Researcher: The target is limonene-1,2-epoxide hydrolase: MSENTMPKDAMPKDYERFMQEFVAAWCNKDLEALMGCFTDDAEYNNVPMPPINKGKDEIRAFIEGFLGSMDSIEFVVHRQVVNGDTVMNERTDHIVLNGKKIALPVMGVFEFREGKIARWWDYFDMGPFSG

The starting binder is a nanobody: EVQLVESGGGLVQPGRSLTLSCAASGFNISFTIMGWYRQAPGKQRELVAAILVGMYDYADSVKGRFTISRDNAKNSIYLQMNSLRPEDTALYYCAKWPASVKSFDDLGRPEYWGQGTQVTVSS

The predicted pose of the binder on its target:
């Protein structure tokens, strides 16, 4: 075993890895992996698309509808900041919806509790969805 | 319990405008294909317009005159009907497709319909 490993106290790495796996689960349309990422009482808010999805049943229904509607999904994270149990990222969500390619700029805010997402707010403009 | 409630119909003169509303309850419209059908007396129902998120499709007969829109906060869709003609006279129905339907090309039969709102265009 290599002994050049330093203490990890300065690395917000559990959430960096979590976010990589979360993004991959979206790309793979892995509903069960995605649902495993939330606390039982989590709130998921697509801010321009009320209402807030409260609890796993409502979140599952929303994600299932989203995954079912999109031909393909790729979230590309450009910047990510971790502060304690808060993660914020700037990303582009590349989706294909009804044959139309959409590159949606998104600012996401995640609050974690017990290693899972307890709150997720996505801020974005609805303009790219307009026909 | 899913409900679709249309309103806004009426009697108008040719060339005028109307806005139809459809209030949905019992489900979240965010990623559901929704649309408007119409049925003139003695004719089959025909698709007028459909919306998925912010993407639209329209019947050729209404393109440029009708606009479908969505208000997620009110869980409602709308049909703005401009430059109305006597041939637009029909009972207009709000419709909802199952979540499994992903494309306007593959719509098939709606899962649910409202009771309809009458639009009559006559001078």
């Amino acid at each position: 075993m290599s002994e050049n490993t330093m203490p990890k106290d300065a690395m917000p790495k559990d959430y960096e890895r979590f976010m990589q796996e979360f993004v991959a689960a979206w790309c793979n349309k892995d509903l069960e992996a995605l649902m495993g990422c939330f606390t039982d009482d989590a709130e998921y808010n697509n801010v321009p698309m009320p209402p807030i999805n409260k609890g796993k049943d409502e979140i599952r229904a929303f994600i299932e509808g989203f995954l079912g509607s999109m031909d393909s999904i790729e979230f590309v994270v450009h910047r990510q900041v971790v502060n304690g149990d808060t993660v914020m990222n700037e990303r582009t969500d590349h989706i294909v919806l009804n044959g139309k390619k959409i590159a949606l700029p998104v600012m996401g805010v995640f609050e974690f509790r017990e290693g899972k997402i307890a709150r997720w707010w996505d801020y974005f403009d609805m303009g790219p969805f307009s026909g | 319990e899913v409900q679709l409630v249309e309103s806004g119909g009426g009697l108008v003169q040719p060339g005028r405008s109307l806005t139809l509303s459809c209030a949905a309850s019992g489900f979240n419209i965010s990623f559901t294909i929704m649309g408007w059908y119409r049925q003139a007396p003695g004719k089959q129902r025909e698709l007028v317009a459909a919306i998925l998120v912010g993407m639209y499709d329209y019947a050729d007969s209404v393109k440029g005159r009708f606009t479908i829109s969505r208000d997620n906060a009110k869980n409602s869709i709308y049909l703005q009907m401009n430059s109305l003609r006597p041939e637009d006279t029909a009972l207009y129905y709000c419709a909802k497709w199952p979540a499994s339907v992903k494309s306007f090309d593959d719509l098939g039969r709606p899962e649910y319909w409202g009771q309809g709102t009458q639009v009559t265009v006559s001078s």

What does the site look like?

Modeller: It includes the target's helical Phe62, Phe66, Ser69 and Phe129, strand residues Leu97 and Lys100, and loop residues Met49, Asn53, Asn98 and Met126. Numbering is sequential along each chain, with no antibody scheme. All structures and binding effects here are computed, not observed.

Researcher: What does the step M55I+S103N, in CDR2 and CDR3, do?

Modeller: The start has no reliable pose, so the old contacts are unknown. The variant scores about level with it and is equally hard to place. The start remains the incumbent, the design each step builds on.

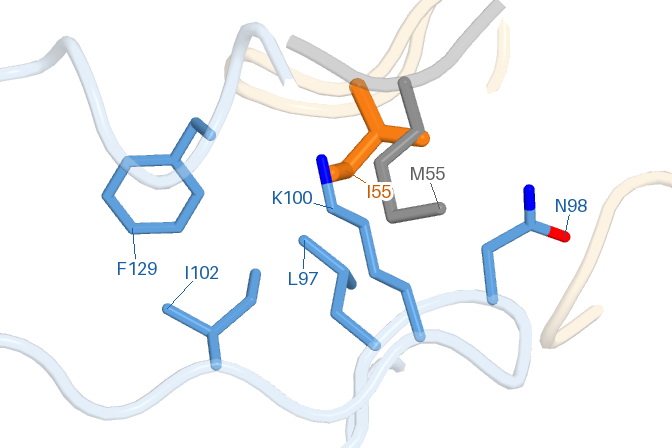
M55I near target Leu97, Asn98 and Lys100, with the old side chain gray, the new one orange and the target's residues blue. The close-ups each come from a single predicted structure, whose polar contacts are dashed; only those that persist from model to model count as bonds in the text.

Researcher: What about S30G, in CDR1?

Modeller: Ser30's contacts are likewise unknown. The variant is expected to be a stronger binder and becomes the incumbent. A pose emerges, with Gly30 grazing target Met49 and Phe62, though such light contact does not explain the gain.

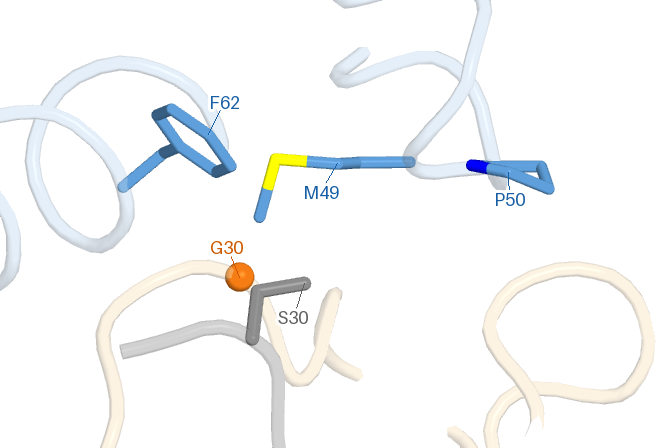
S30G beside target Met49, Pro50 and Phe62.

Researcher: And L52I+G54L, in CDR2?

Modeller: Leu52 rests on target Ser69 and Leu97, while Gly54 skims target Phe129, Ser130 and Gly131. The pair scores above the incumbent and is kept. Ile52 meets target Leu97 and Asn98, Leu54 lies against target Met126 and Phe129, and binder Lys102 gains a hydrogen bond to the target's Gly68 backbone. Leucine plausibly covers hydrophobic surface that glycine leaves open, but neither mutation is tested alone.

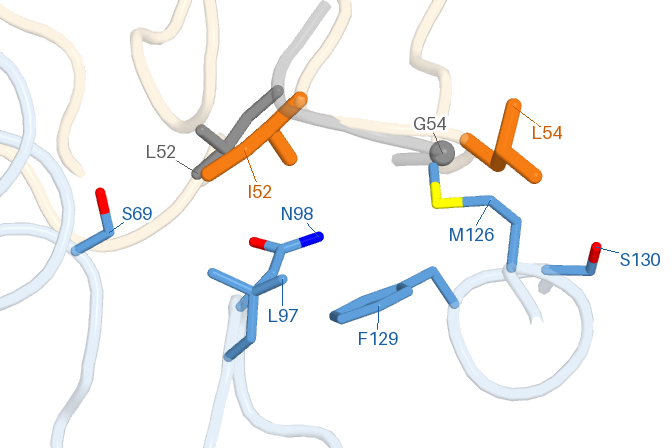
L52I+G54L among target Leu97, Asn98, Met126 and Phe129.

Researcher: How does V53Y fare?

Modeller: Val53, in CDR2, sits against target Phe129. The variant scores far below the incumbent and has no dependable pose. Tyrosine may be too bulky for a space that suits valine.

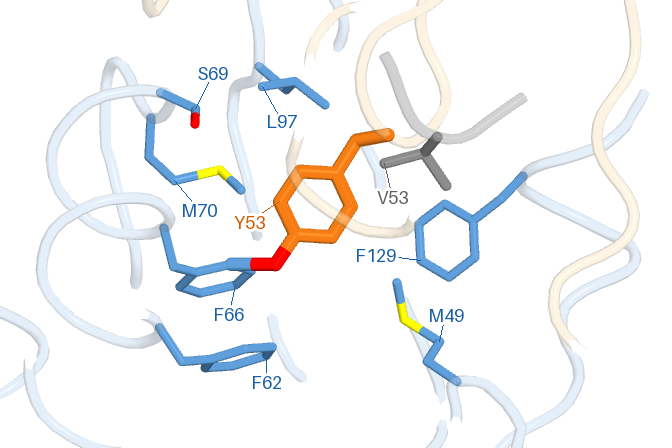
V53Y with target Phe66, Leu97 and Phe129.

Researcher: What happens with F31Y+K102R?

Modeller: CDR1's Phe31 nestles among target Met49, Phe62, Phe66, Met70 and Phe129. CDR3's Lys102 bonds to the target's Gly68 backbone and touches its Ser69 and Asp71, near its similarly charged Lys29. The variant is expected to be a much weaker binder, and its placement is uncertain. Burying a hydroxyl among hydrophobic residues could be costly, as could fitting a larger cation.

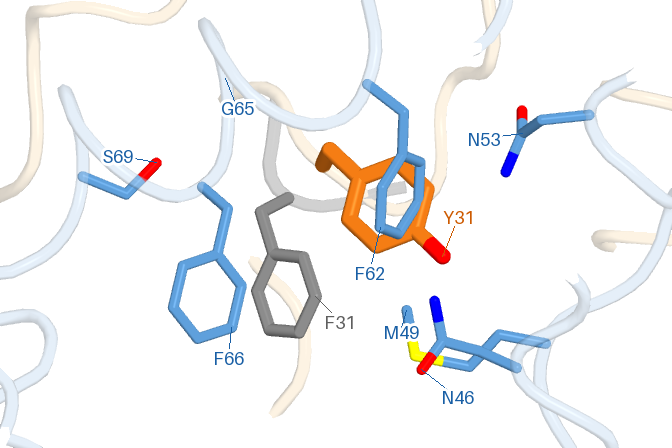
F31Y overlaid on the earlier pose, with target Met49, Phe62 and Phe66.

Researcher: And F31L+F104L?

Modeller: Phe31 occupies that hydrophobic cluster, while CDR3's Phe104 leans on target Asn98 and hydrogen-bonds to it through the backbone. This step scores far below the incumbent, leaving no trustworthy pose. Leucine is hydrophobic too, so ring size or shape may matter at one or both positions.

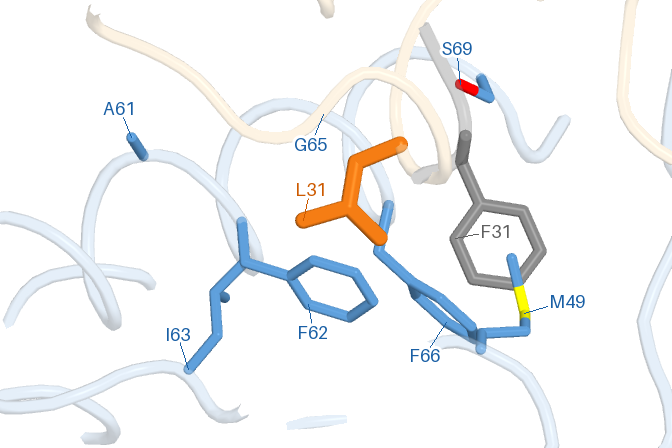
F31L overlaid on the earlier pose, near target Met49, Phe62 and Phe66.

Researcher: What about G30S+T32I, in CDR1?

Modeller: Gly30 brushes target Met49 and Phe62, and Thr32 makes no lasting contact. The variant scores above the incumbent and replaces it. Ser30 settles against target Phe62, Ile32 just reaches target Gly65, and binder Met55 gains target Lys100. Binder Asn28 and Asn72 lose target Phe62 and Met49, respectively. Since glycine outscores serine earlier, Ile32 may supply the gain, perhaps by shaping the loop, but it is never tested alone.

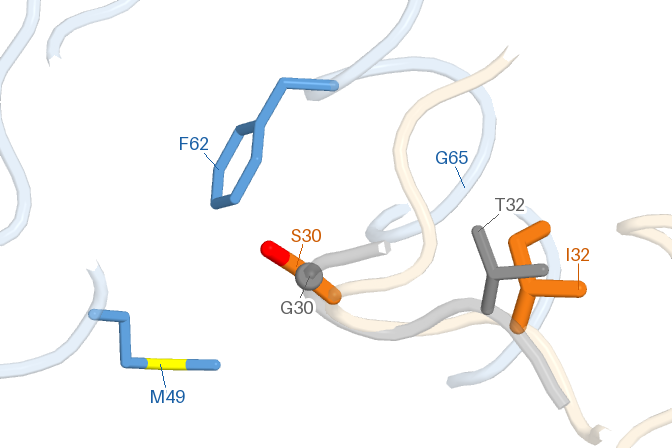
G30S+T32I beside target Met49, Phe62 and Gly65.

Researcher: What does M55I do by itself?

Modeller: Met55 lies across target Leu97, Asn98 and Lys100. The variant is expected to be a weaker binder. Ile55 keeps those partners, and the binder's framework Asn72 gains a hydrogen bond to the target's Pro50 backbone, so the contacts leave the decline unexplained.

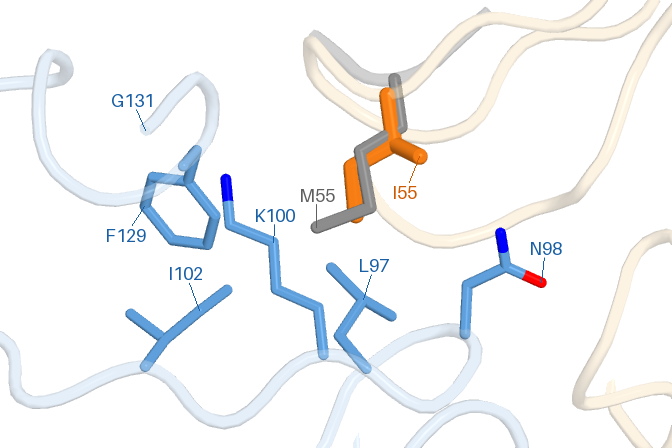
M55I against target Leu97, Asn98 and Lys100.

Researcher: And S30V?

Modeller: Ser30 touches target Phe62. The mutation scores below the incumbent. Val30 keeps that contact, but binder Phe31 trades target Phe129 for Gly65, and binder Asn72 leaves target Pro50. The branched side chain may nudge its aromatic neighbour out of position.

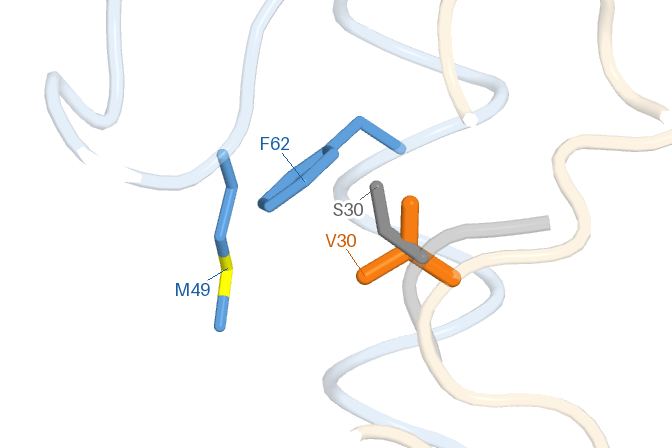
S30V next to target Met49 and Phe62.

Researcher: How does N28Q+S100A compare?

Modeller: CDR1's Asn28 hydrogen-bonds to target Asn53, and CDR3's Ser100 grazes target Gly68. The pair scores far below the incumbent. Both new residues preserve those contacts, and only binder Asn72's contact with target Pro50 disappears, which hardly explains so large a drop.

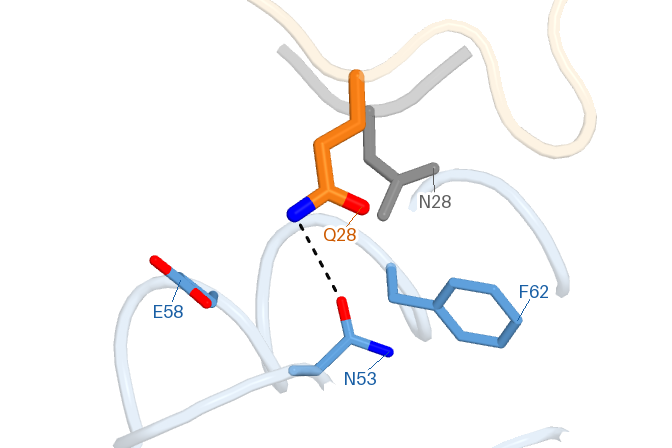
N28Q with target Asn53, Glu58 and Phe62.

Researcher: What about N28T+K102T?

Modeller: Asn28 bonds to target Asn53. Lys102, still near target Lys29, lies along target Ser69, Met70 and Asp71 and bonds to the backbones of target Gly68 and Asn98. A much weaker binder is expected, with no reliable pose. Threonine may be too short to replace either residue, though their effects cannot be separated.

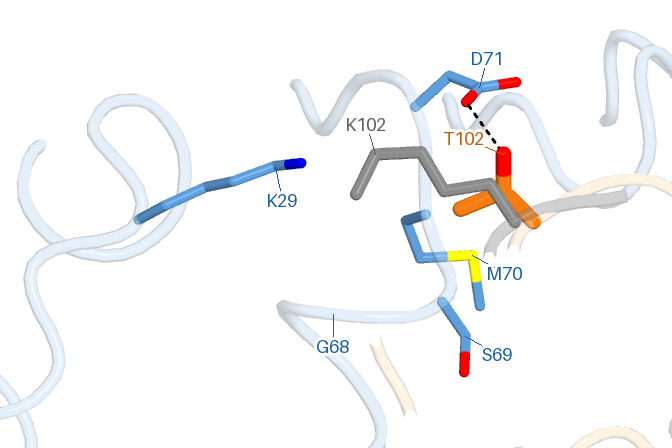
K102T near target Lys29, Gly68, Ser69 and Asp71.

Researcher: And S103L, in CDR3?

Modeller: Ser103 hydrogen-bonds to target Asn98. This variant scores far below the incumbent. Leu103 touches that residue without the bond. The binder also loses Asn28's bond to target Asn53, Lys102's bond to target Gly68, and Asn72's contact with target Pro50. A small polar side chain here probably helps seat the binder.

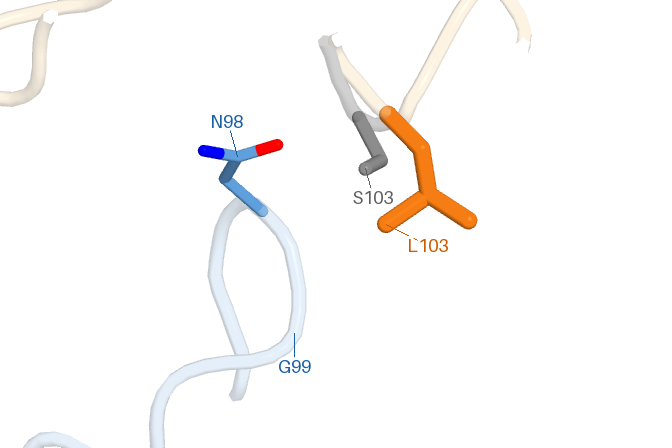
S103L beside target Asn98 and Gly99.

Researcher: What comes of L54W+F104N?

Modeller: Leu54 covers target Met126 and Phe129, and Phe104 holds target Asn98. The result is expected to be a far weaker binder and cannot be placed with confidence. Tryptophan may crowd its patch, or asparagine may sacrifice the ring's packing.

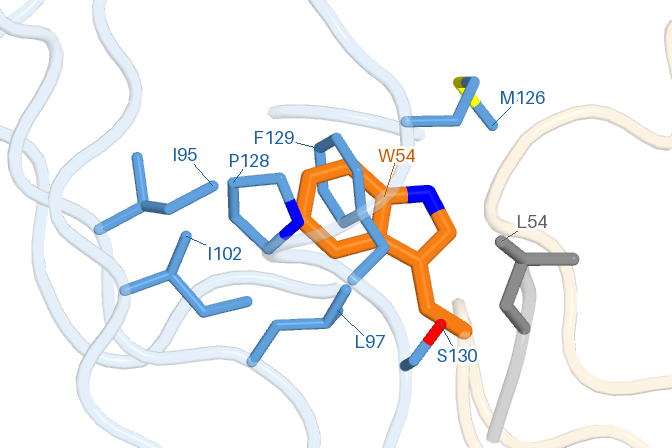
L54W overlaid on the earlier pose, with target Leu97, Met126 and Phe129.

Researcher: And I52F+F104Y?

Modeller: Ile52 contacts target Leu97 and Asn98, sharing the latter with binder Phe104. The step scores far below the incumbent, without a settled pose. Both mutations add bulk around target Asn98, so crowding is a possible cause.

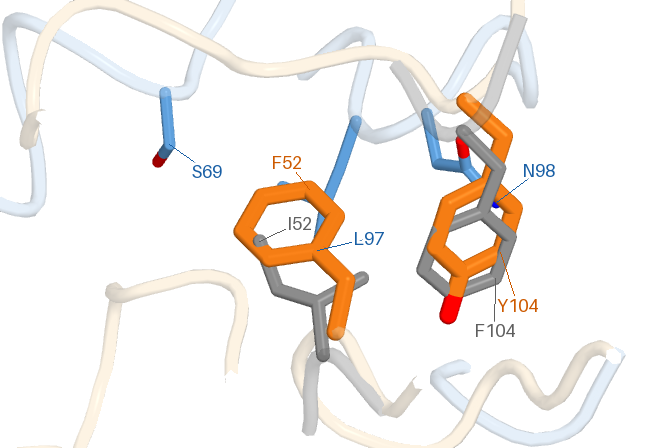
I52F+F104Y overlaid on the earlier pose, near target Ser69, Leu97 and Asn98.

Researcher: How about L54I+S100N?

Modeller: Leu54 rests on target Met126 and Phe129, while Ser100 skims target Gly68. The variant is expected to be a much weaker binder, and its pose is unresolved. Isoleucine's branching near the backbone may fit poorly, or asparagine may disturb CDR3.

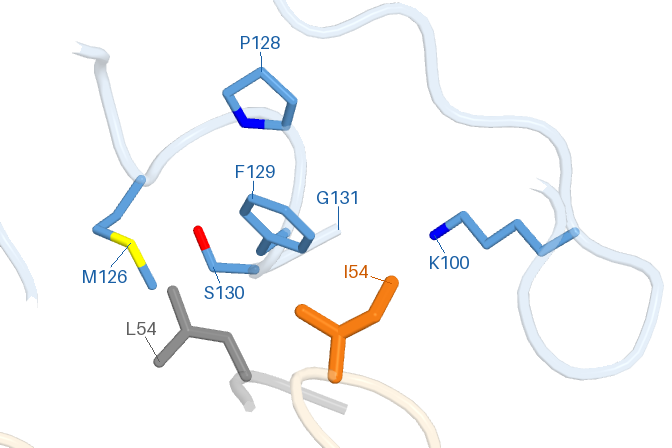
L54I among target Met126, Phe129 and Ser130.

Researcher: What does N28Y+S100Q do?

Modeller: Asn28 bonds to target Asn53, and Ser100 lightly meets target Gly68. Together the mutations score far below the incumbent. Tyr28 gives up that bond, contacting target Pro51 and Glu58 and hydrogen-bonding to the latter, while Gln100 still grazes target Gly68. The new contacts may be a poor substitute, though Gln100 could also be responsible.

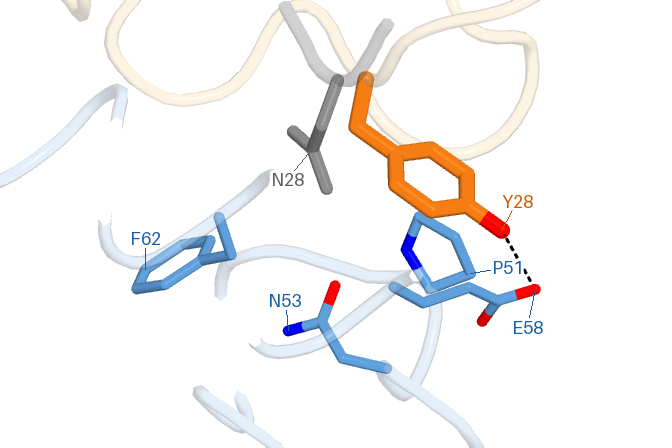
N28Y with target Pro51, Asn53 and Glu58.

Researcher: And S30G+L54E?

Modeller: Ser30 touches target Phe62, and Leu54 touches target Met126 and Phe129. The pair scores below the incumbent. Gly30 brushes target Met49 and Phe62, which regain contact with binder Asn72 and Asn28, respectively. Glu54 keeps target Phe129 and hydrogen-bonds to target Ser130 but loses target Met126. A charge may suit this hydrophobic patch poorly, although the mutation is not isolated.

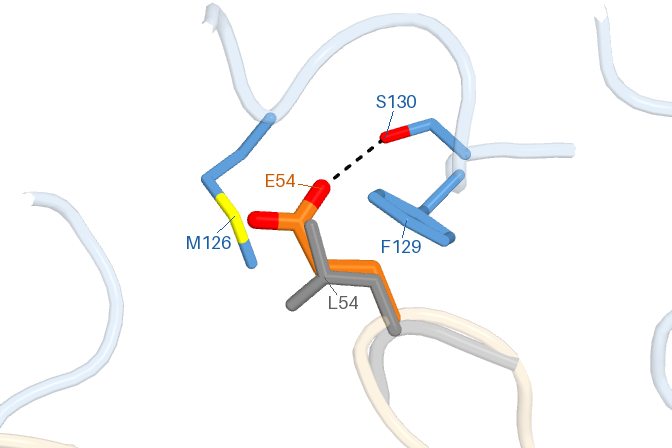
L54E beside target Met126, Phe129 and Ser130.

Researcher: Which design ranks highest overall?

Modeller: The one carrying T32I+L52I+G54L, with serine back at position 30: EVQLVESGGGLVQPGRSLTLSCAASGFNISFIIMGWYRQAPGKQRELVAAIIVLMYDYADSVKGRFTISRDNAKNSIYLQMNSLRPEDTALYYCAKWPASVKSFDDLGRPEYWGQGTQVTVSS

It is expected to be a far stronger binder than the start, and its interface is predicted with moderate confidence.

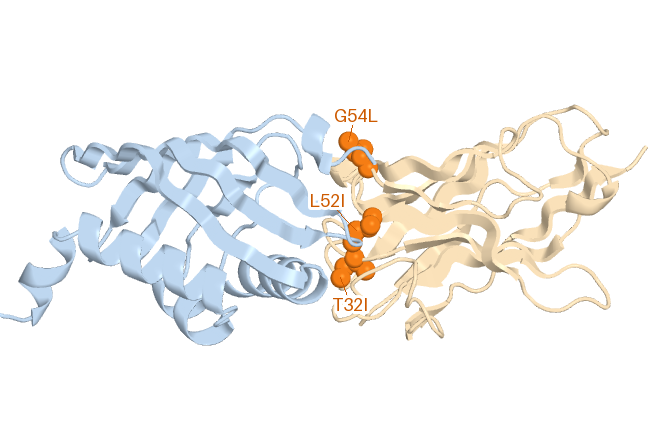
The whole final complex, with the target pale blue, the binder pale orange and side chains that differ from the start as orange spheres.

Researcher: What does this target want from a binder?

Modeller: The predictions favor a closely fitted hydrophobic centre. Binder Phe31 sits among target Met49, Phe62, Phe66, Met70, Leu97 and Phe129. In CDR2, Ile52, Val53, Leu54 and Met55 spread nonpolar side chains over target Leu97, Met126 and Phe129. Binder Ile32 accompanies a gain despite little contact.

Around that centre, they favor specific hydrogen bonds. Binder Asn28 pairs with target Asn53, and binder Ala99 and Lys102 bond to the target backbone at Ser69 and Gly68. Binder Ser103 and the backbones of Lys102 and Phe104 converge on target Asn98, with the Phe104 ring alongside.

In the binder, they favor a small residue at 30 and disfavor valine there, tyrosine at 53, leucine at 103 and, in this design, isoleucine at 55. Aromatics at 52 or 54, a charge at 54, and replacements for Asn28, Phe31, Ser100, Lys102 or Phe104 also look unfavorable, though that evidence comes only from paired mutations.